Scientist: What is the target, and where does the binder sit on it?

Colleague: It is an excisionase family DNA binding protein from Deinococcus, possibly a single domain of it. The binder, a nanobody, covers a mostly helical surface with some adjoining loop residues.

Scientist: Here is the target sequence: MPRRKQDSGRELVPLVYTVQEVLASLNLSRNSVLKLLKNGELSSQKFGRKWLVPREAVQTFLHRHAEGQDE

And here is the starting nanobody: QVQLVESGGGVVQPGRSLRLSCAASGSISSIKLMGWYRQAPGKQRELVASILAPPFGTNYADSVKGRFTISRDNSKNTMYLQMNSLKPEDTAVYYCYALSLRLVGSSDFRPENYWGQGTQVTVSS

Modelled complex:
Amino acid sequence: MPRRKQDSGRELVPLVYTVQEVLASLNLSRNSVLKLLKNGELSSQKFGRKWLVPREAVQTFLHRHAEGQDE
Amino acid sequence: QVQLVESGGGVVQPGRSLRLSCAASGSISSIKLMGWYRQAPGKQRELVASILAPPFGTNYADSVKGRFTISRDNSKNTMYLQMNSLKPEDTAVYYCYALSLRLVGSSDFRPENYWGQGTQVTVSS
């Protein structure tokens, strides 16, 4: 379950996401996301019994596929 | 397919502001990242700012943090770059960029990259 930052009251931005949240937001299949986790293209950490995907991992993944970007 | 059209470039004095716009059309629901790149003469093109599909946030180059703000108006399918406190080193051609992800089969995807034509920003005294 992603943890939300609740300070200030301005907006809540999750720091980590579940696999389901990632696939829904990126419009990818569950198998696609699991493949990215297994091959390391999408960094994740096990927290308790669940895989959690840091926001930075999604950001890094998307920028890696952006053409003309710094590697 | 995605089409990107930039506007808002120009010539301004240091310390002033400009707002760039990028209107997106076509298969825009597949876009997962939009951004602004810039290229000054004799330099490599560099990422200035990006805005990711919600809820994944925004990113900025260190050289523009605190001065530039990227935003998106979903009702107009338009991305903006508000550029405040402009400096001569911000002079460049600014390109709108979009990354889409297209599903391929049951377990793969293909990234597709789209660029605008570029708009010149010149900051000179």

Colleague: Numbering runs sequentially along each chain, with no antibody scheme. The site includes the target's hydrophobic L26, L28 and L62, with Y17, S32, K35, H63 and H65 around them. Every structure and binding outcome here is a computed prediction, not a measurement. Each round mutates the best design so far and is compared with it.

Scientist: The first round is L33Q, in the binder's CDR1, where leucine rests against the target's L62 and H63. What happens?

Colleague: It is predicted to bind more weakly, and no reliable pose emerges. Glutamine's polar amide is probably a poor partner for L62.

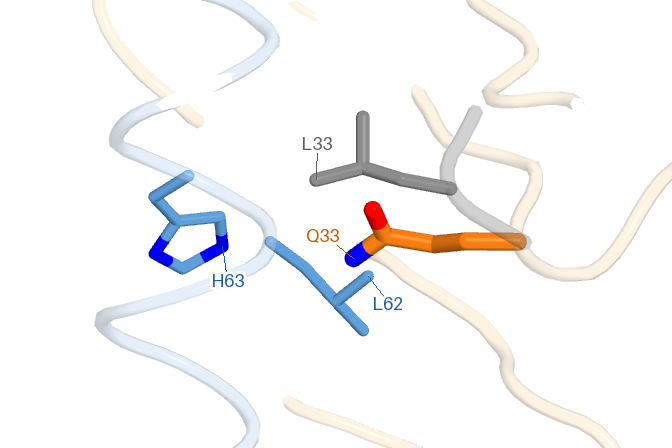
L33Q near target L62 and H63, with the old side chain gray, the new one orange and target residues blue. The close-ups each come from a single predicted structure, whose polar contacts are dashed; the text goes by what most predictions agree on, which may be fewer bonds.

Scientist: What about L101A in CDR3? That leucine touches the target's L28.

Colleague: A predicted loss, with no convincing placement on the target. Alanine is likely too short to maintain that hydrophobic contact.

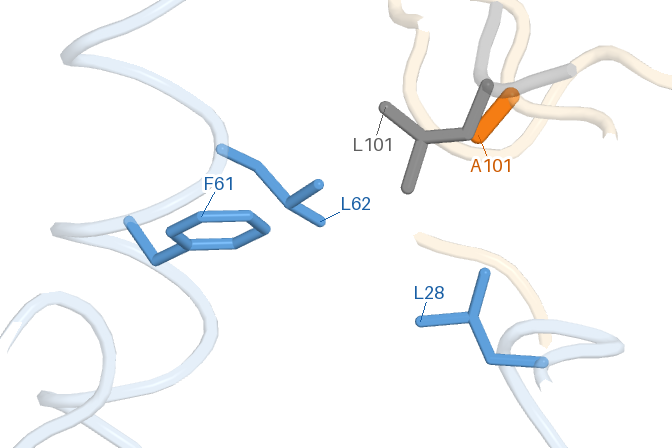
L101A with target L28, F61 and L62.

Scientist: Also in CDR3, S106 hydrogen-bonds through its backbone to the target's S29. How does S106L fare?

Colleague: Predicted binding is about the same, so the starting design stays. Leucine keeps the bond, which needs no particular side chain.

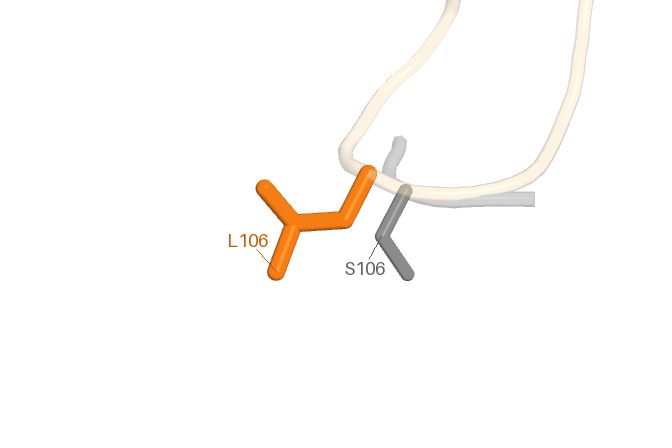
S106L, with no target residue close enough to be drawn.

Scientist: L99F changes a CDR3 leucine lying against the target's L62 and H65. What does the model say?

Colleague: The variant is less likely to bind, by the model, and its pose is uncertain. Phenylalanine is hydrophobic too, but its flat ring may not fit the space leucine fills.

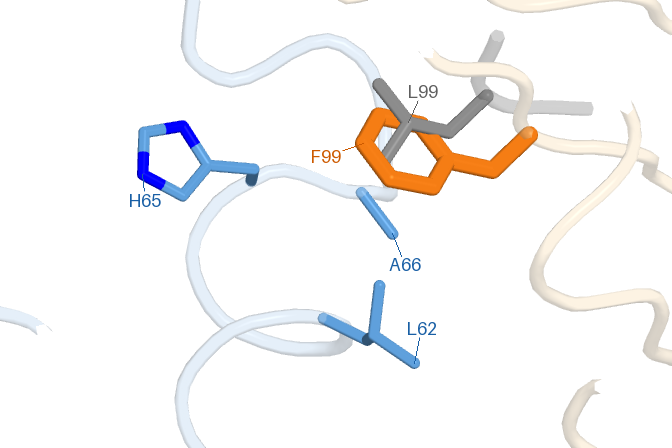
L99F with target L62, H65 and A66.

Scientist: And L33Y, at the leucine beside the target's L62 and H63?

Colleague: Weaker binding is predicted, without a dependable pose. Tyrosine may be too bulky here, and like glutamine it brings a polar group.

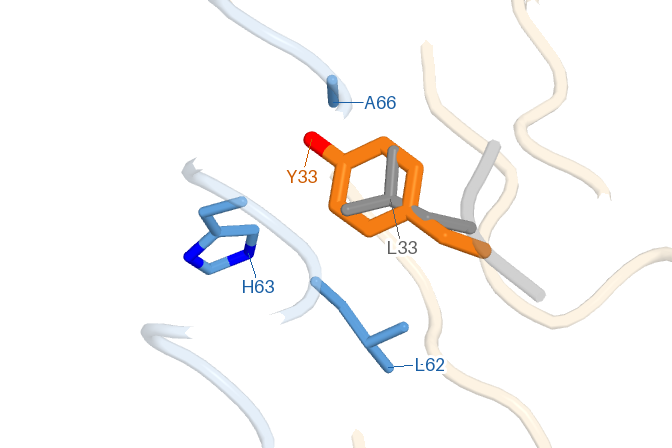
L33Y with target L62, H63 and A66.

Scientist: At the base of CDR3, Y97 leans on the target's A66 and hydrogen-bonds to the backbone of E67. What does Y97G do?

Colleague: It is predicted to bind more tightly and becomes the best design so far. Glycine makes no lasting contact itself. However, the binder's L33 now reaches target A66, its L52 meets H63, and its P55 gains a backbone hydrogen bond to R55. Removing the ring may let the neighbors settle closer to the target's helix.

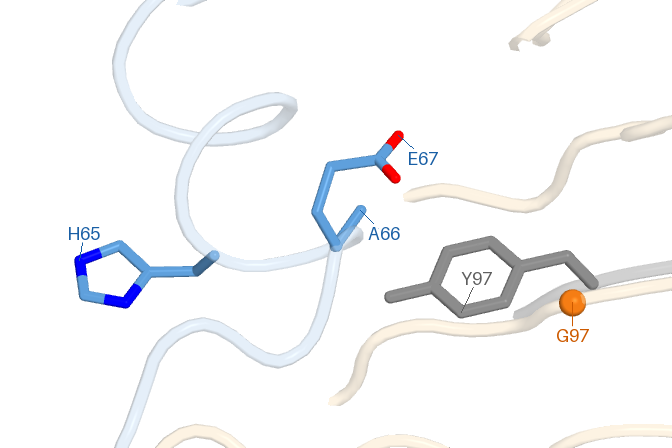
Y97G with target H65, A66 and E67.

Scientist: With Y97G in place, consider F56T in CDR2. F56 nestles among the target's Y17, S25, L26 and V58, with a backbone hydrogen bond to Q59.

Colleague: The predicted loss is large, and no credible pose is found. Small, polar threonine probably cannot cover the surface that the ring does.

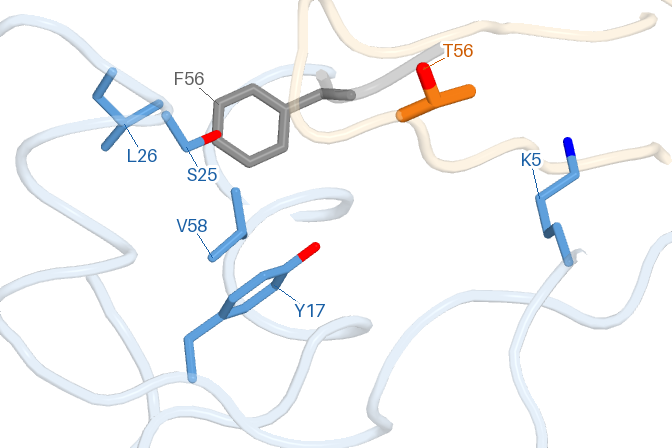
F56T with target Y17, S25, L26 and V58.

Scientist: What does S106R do, at the serine whose backbone bonds to the target's S29?

Colleague: Predicted binding hardly moves, and the mutation is not kept. Arginine preserves the same bond, as leucine does, which suggests the side chain matters little here.

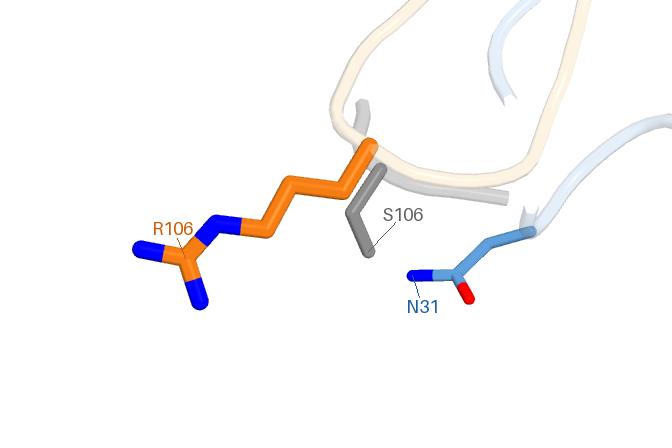
S106R with target N31.

Scientist: How about F56L, replacing the ring that contacts the target's Y17, S25, L26 and V58?

Colleague: It is far less likely to bind, by the model, and cannot be placed with confidence. Taken with threonine, this suggests that hydrophobicity is not enough and the broad aromatic ring matters.

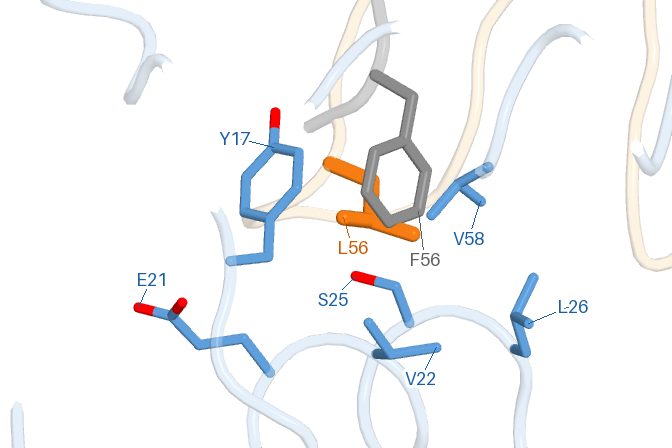
F56L with target Y17, S25, L26 and V58.

Scientist: In the best design so far, L99 touches the target's A66 as well as L62 and H65. What comes of L99I?

Colleague: Much weaker binding is predicted, with no trustworthy pose. Isoleucine matches leucine in size but branches nearer the backbone. As with phenylalanine, shape seems to be the problem.

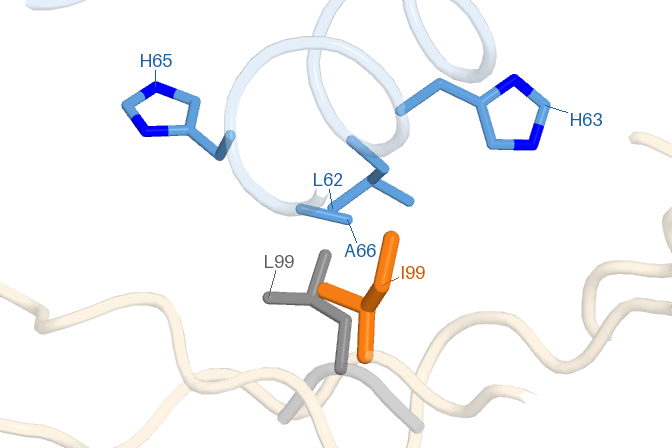
L99I with target L62, H63, H65 and A66.

Scientist: L103R replaces a CDR3 leucine that sits against the target's L28. How does it compare?

Colleague: It gives a predicted gain and is carried forward with Y97G. Arginine gives up the L28 contact and hydrogen-bonds to both the side chain and backbone of the target's N27. The binder's S107 and D108 also recover backbone hydrogen bonds to target S32. A long hydrogen-bond donor seems to suit this polar edge of the hydrophobic patch.

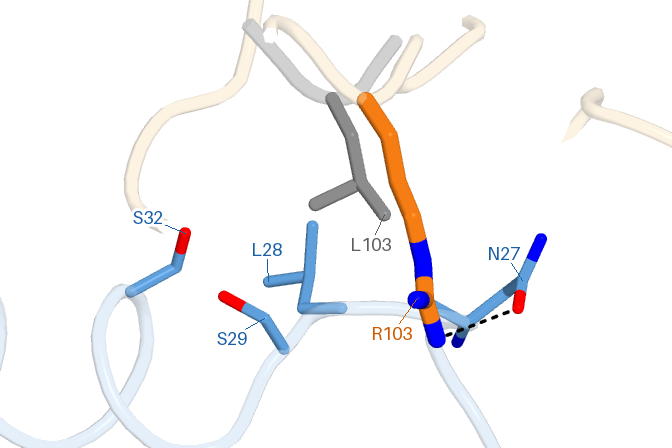
L103R with target N27, L28, S29 and S32.

Scientist: Late in CDR3, N113 hydrogen-bonds to the backbone of the target's H65. What about N113H?

Colleague: There is no real change in predicted binding, so asparagine stays. Histidine keeps the bond and also brushes the target's A66 and G68, but those added contacts apparently contribute little.

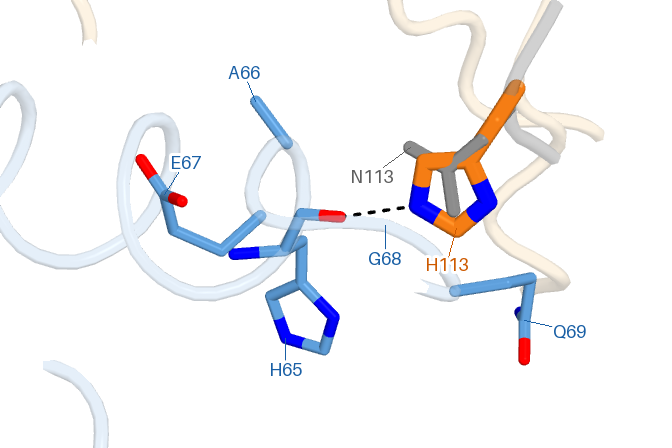
N113H with target H65, A66, E67 and G68.

Scientist: L33 now lies against the target's L62, H63 and A66. What is the outcome for L33A?

Colleague: It is predicted to bind much more weakly, and the pose is unresolved. Alanine probably leaves a gap. With smaller, larger and more polar replacements all losing, leucine's size and nonpolar character both appear to count.

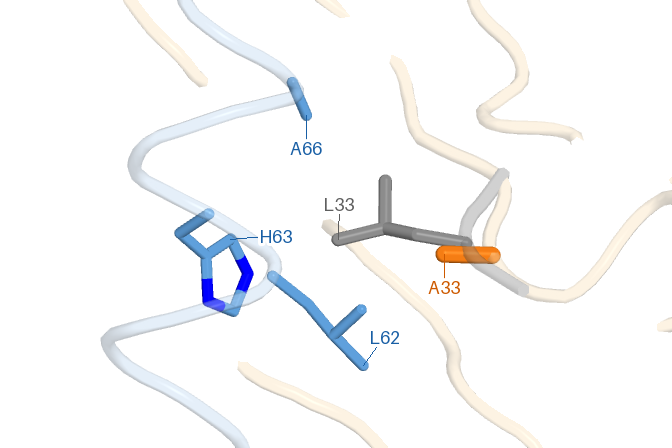
L33A laid onto the earlier design's pose, with target L62, H63 and A66.

Scientist: In CDR2, P55 rests on the target's Y17 and has a backbone hydrogen bond to R55. And P55K?

Colleague: The model predicts a loss. Lysine makes a backbone hydrogen bond to Y17 but no longer packs against it, and neither it nor the binder's F56 keeps a backbone bond to target R55. Proline's rigid ring may hold this loop in a useful shape.

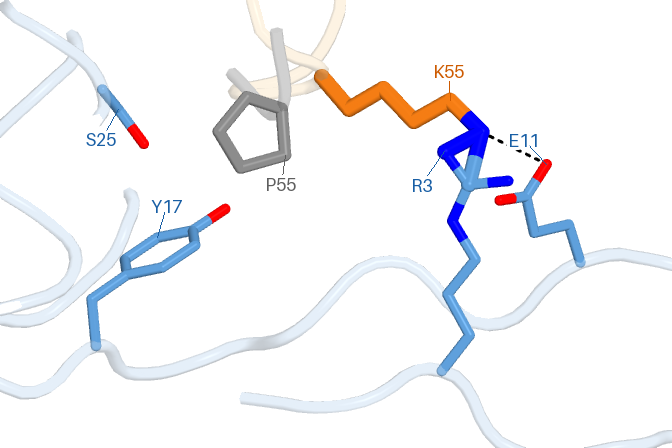
P55K with target R3, E11, Y17 and S25.

Scientist: The binder's S100, in CDR3, has no persistent contact with the target. What happens with S100A?

Colleague: Tighter binding is predicted, so it joins Y97G and L103R. Alanine has no persistent contact either, so the contacts don't explain the result. An effect on the loop between the binder's L99 and L101 is possible, but that is a guess.

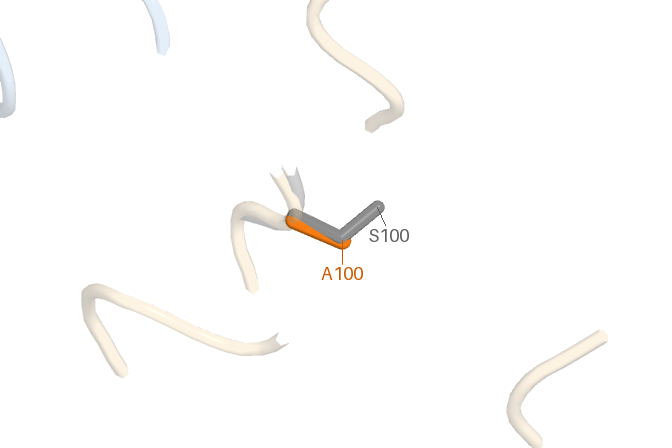
S100A, with no target residue close enough to be drawn.

Scientist: What does L99Y do, at the leucine touching the target's L62, H65 and A66?

Colleague: It brings a large predicted loss and no reliable pose. Together with phenylalanine and isoleucine, it points to a snug space that suits leucine's particular shape.

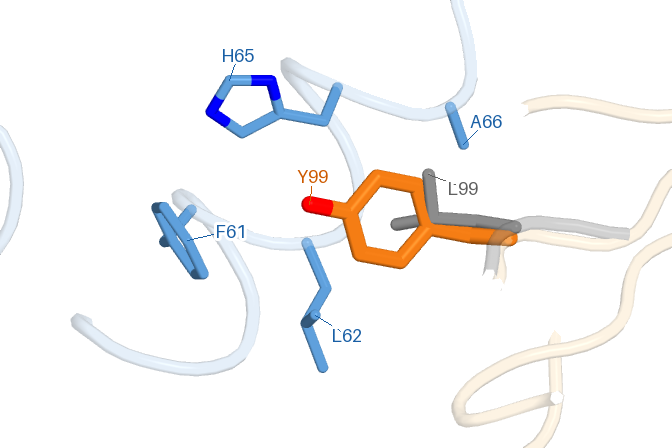
L99Y laid onto the earlier design's pose, with target F61, L62, H65 and A66.

Scientist: At this stage the binder's P55 simply leans on the target's Y17. How does P55V fare?

Colleague: By the model, it is much less likely to bind. Valine still touches Y17 and adds a backbone hydrogen bond to it, while the binder's S107 loses a hydrogen bond to target K35. The local contacts don't account for so large a drop. As with lysine, losing proline's backbone constraint may be the cause.

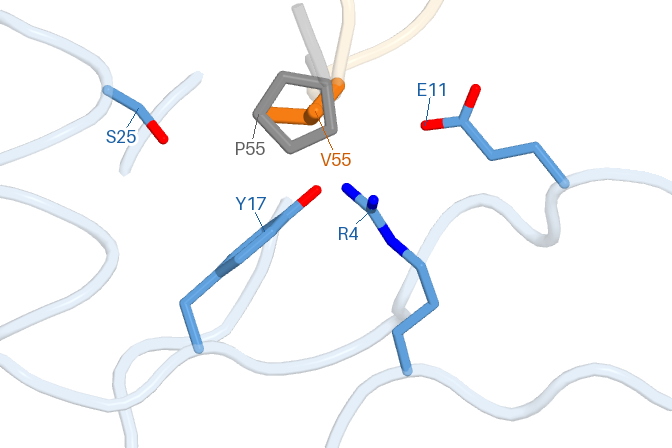
P55V with target R4, E11, Y17 and S25.

Scientist: And L101K, at the leucine against the target's L28?

Colleague: It is predicted to bind far more weakly, with no settled pose. Lysine would likely put a charge against a hydrophobic surface. Given the alanine result too, the position seems to need nonpolar bulk.

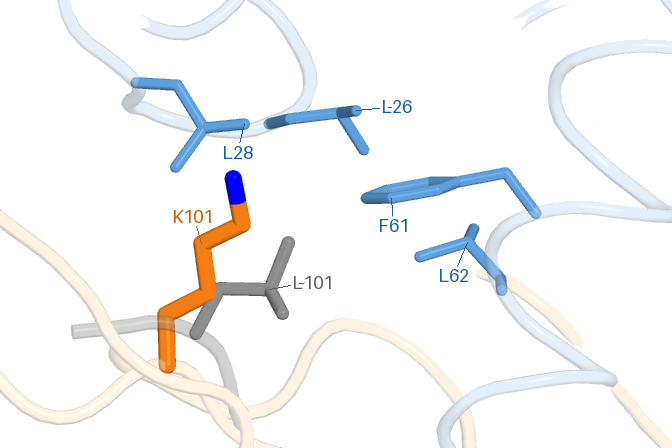
L101K laid onto the earlier design's pose, with target L26, L28, F61 and L62.

Scientist: Which design is best overall?

Colleague: Y97G+S100A+L103R. It is predicted to bind far more tightly than the starting nanobody, though confidence in its modelled interface is only moderate.

Its sequence is: QVQLVESGGGVVQPGRSLRLSCAASGSISSIKLMGWYRQAPGKQRELVASILAPPFGTNYADSVKGRFTISRDNSKNTMYLQMNSLKPEDTAVYYCGALALRRVGSSDFRPENYWGQGTQVTVSS

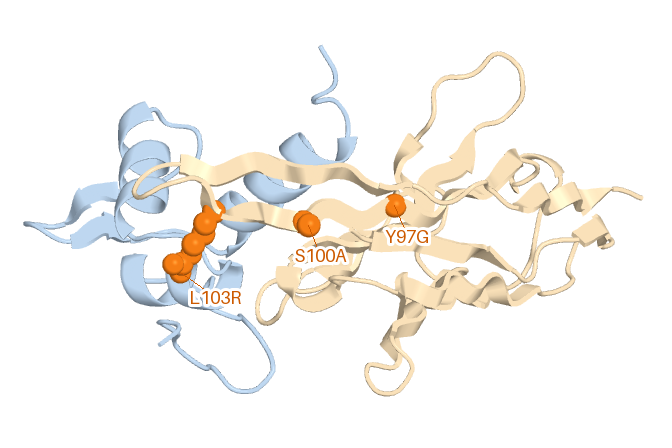
The whole final complex, with the target pale blue, the binder pale orange and the side chains that differ from the start as orange spheres.

Scientist: So what does this target want from a binder?

Colleague: The predictions favor a closely fitted hydrophobic center. That means leucines at binder positions 33 and 99 against the target's helix around L62 and A66, and another at 101 against L28. They also favor phenylalanine at 56, spanning target Y17, S25, L26 and V58, with proline at 55 beside it. The binder's F109 contacts target L28, L36 and F61, and its D108 forms a salt bridge with K35, but neither is tested by mutation.

Around that center, the model prefers arginine at binder position 103 to hydrogen-bond with target N27, glycine over tyrosine at 97, and alanine over serine at 100. Position 106 tolerates very different side chains, and 113 accepts asparagine or histidine. The predictions argue against shrinking the central side chains, making them polar or charged, or replacing the proline. They also warn against treating hydrophobic residues as interchangeable, since even isoleucine in place of leucine at 99 is a large predicted loss.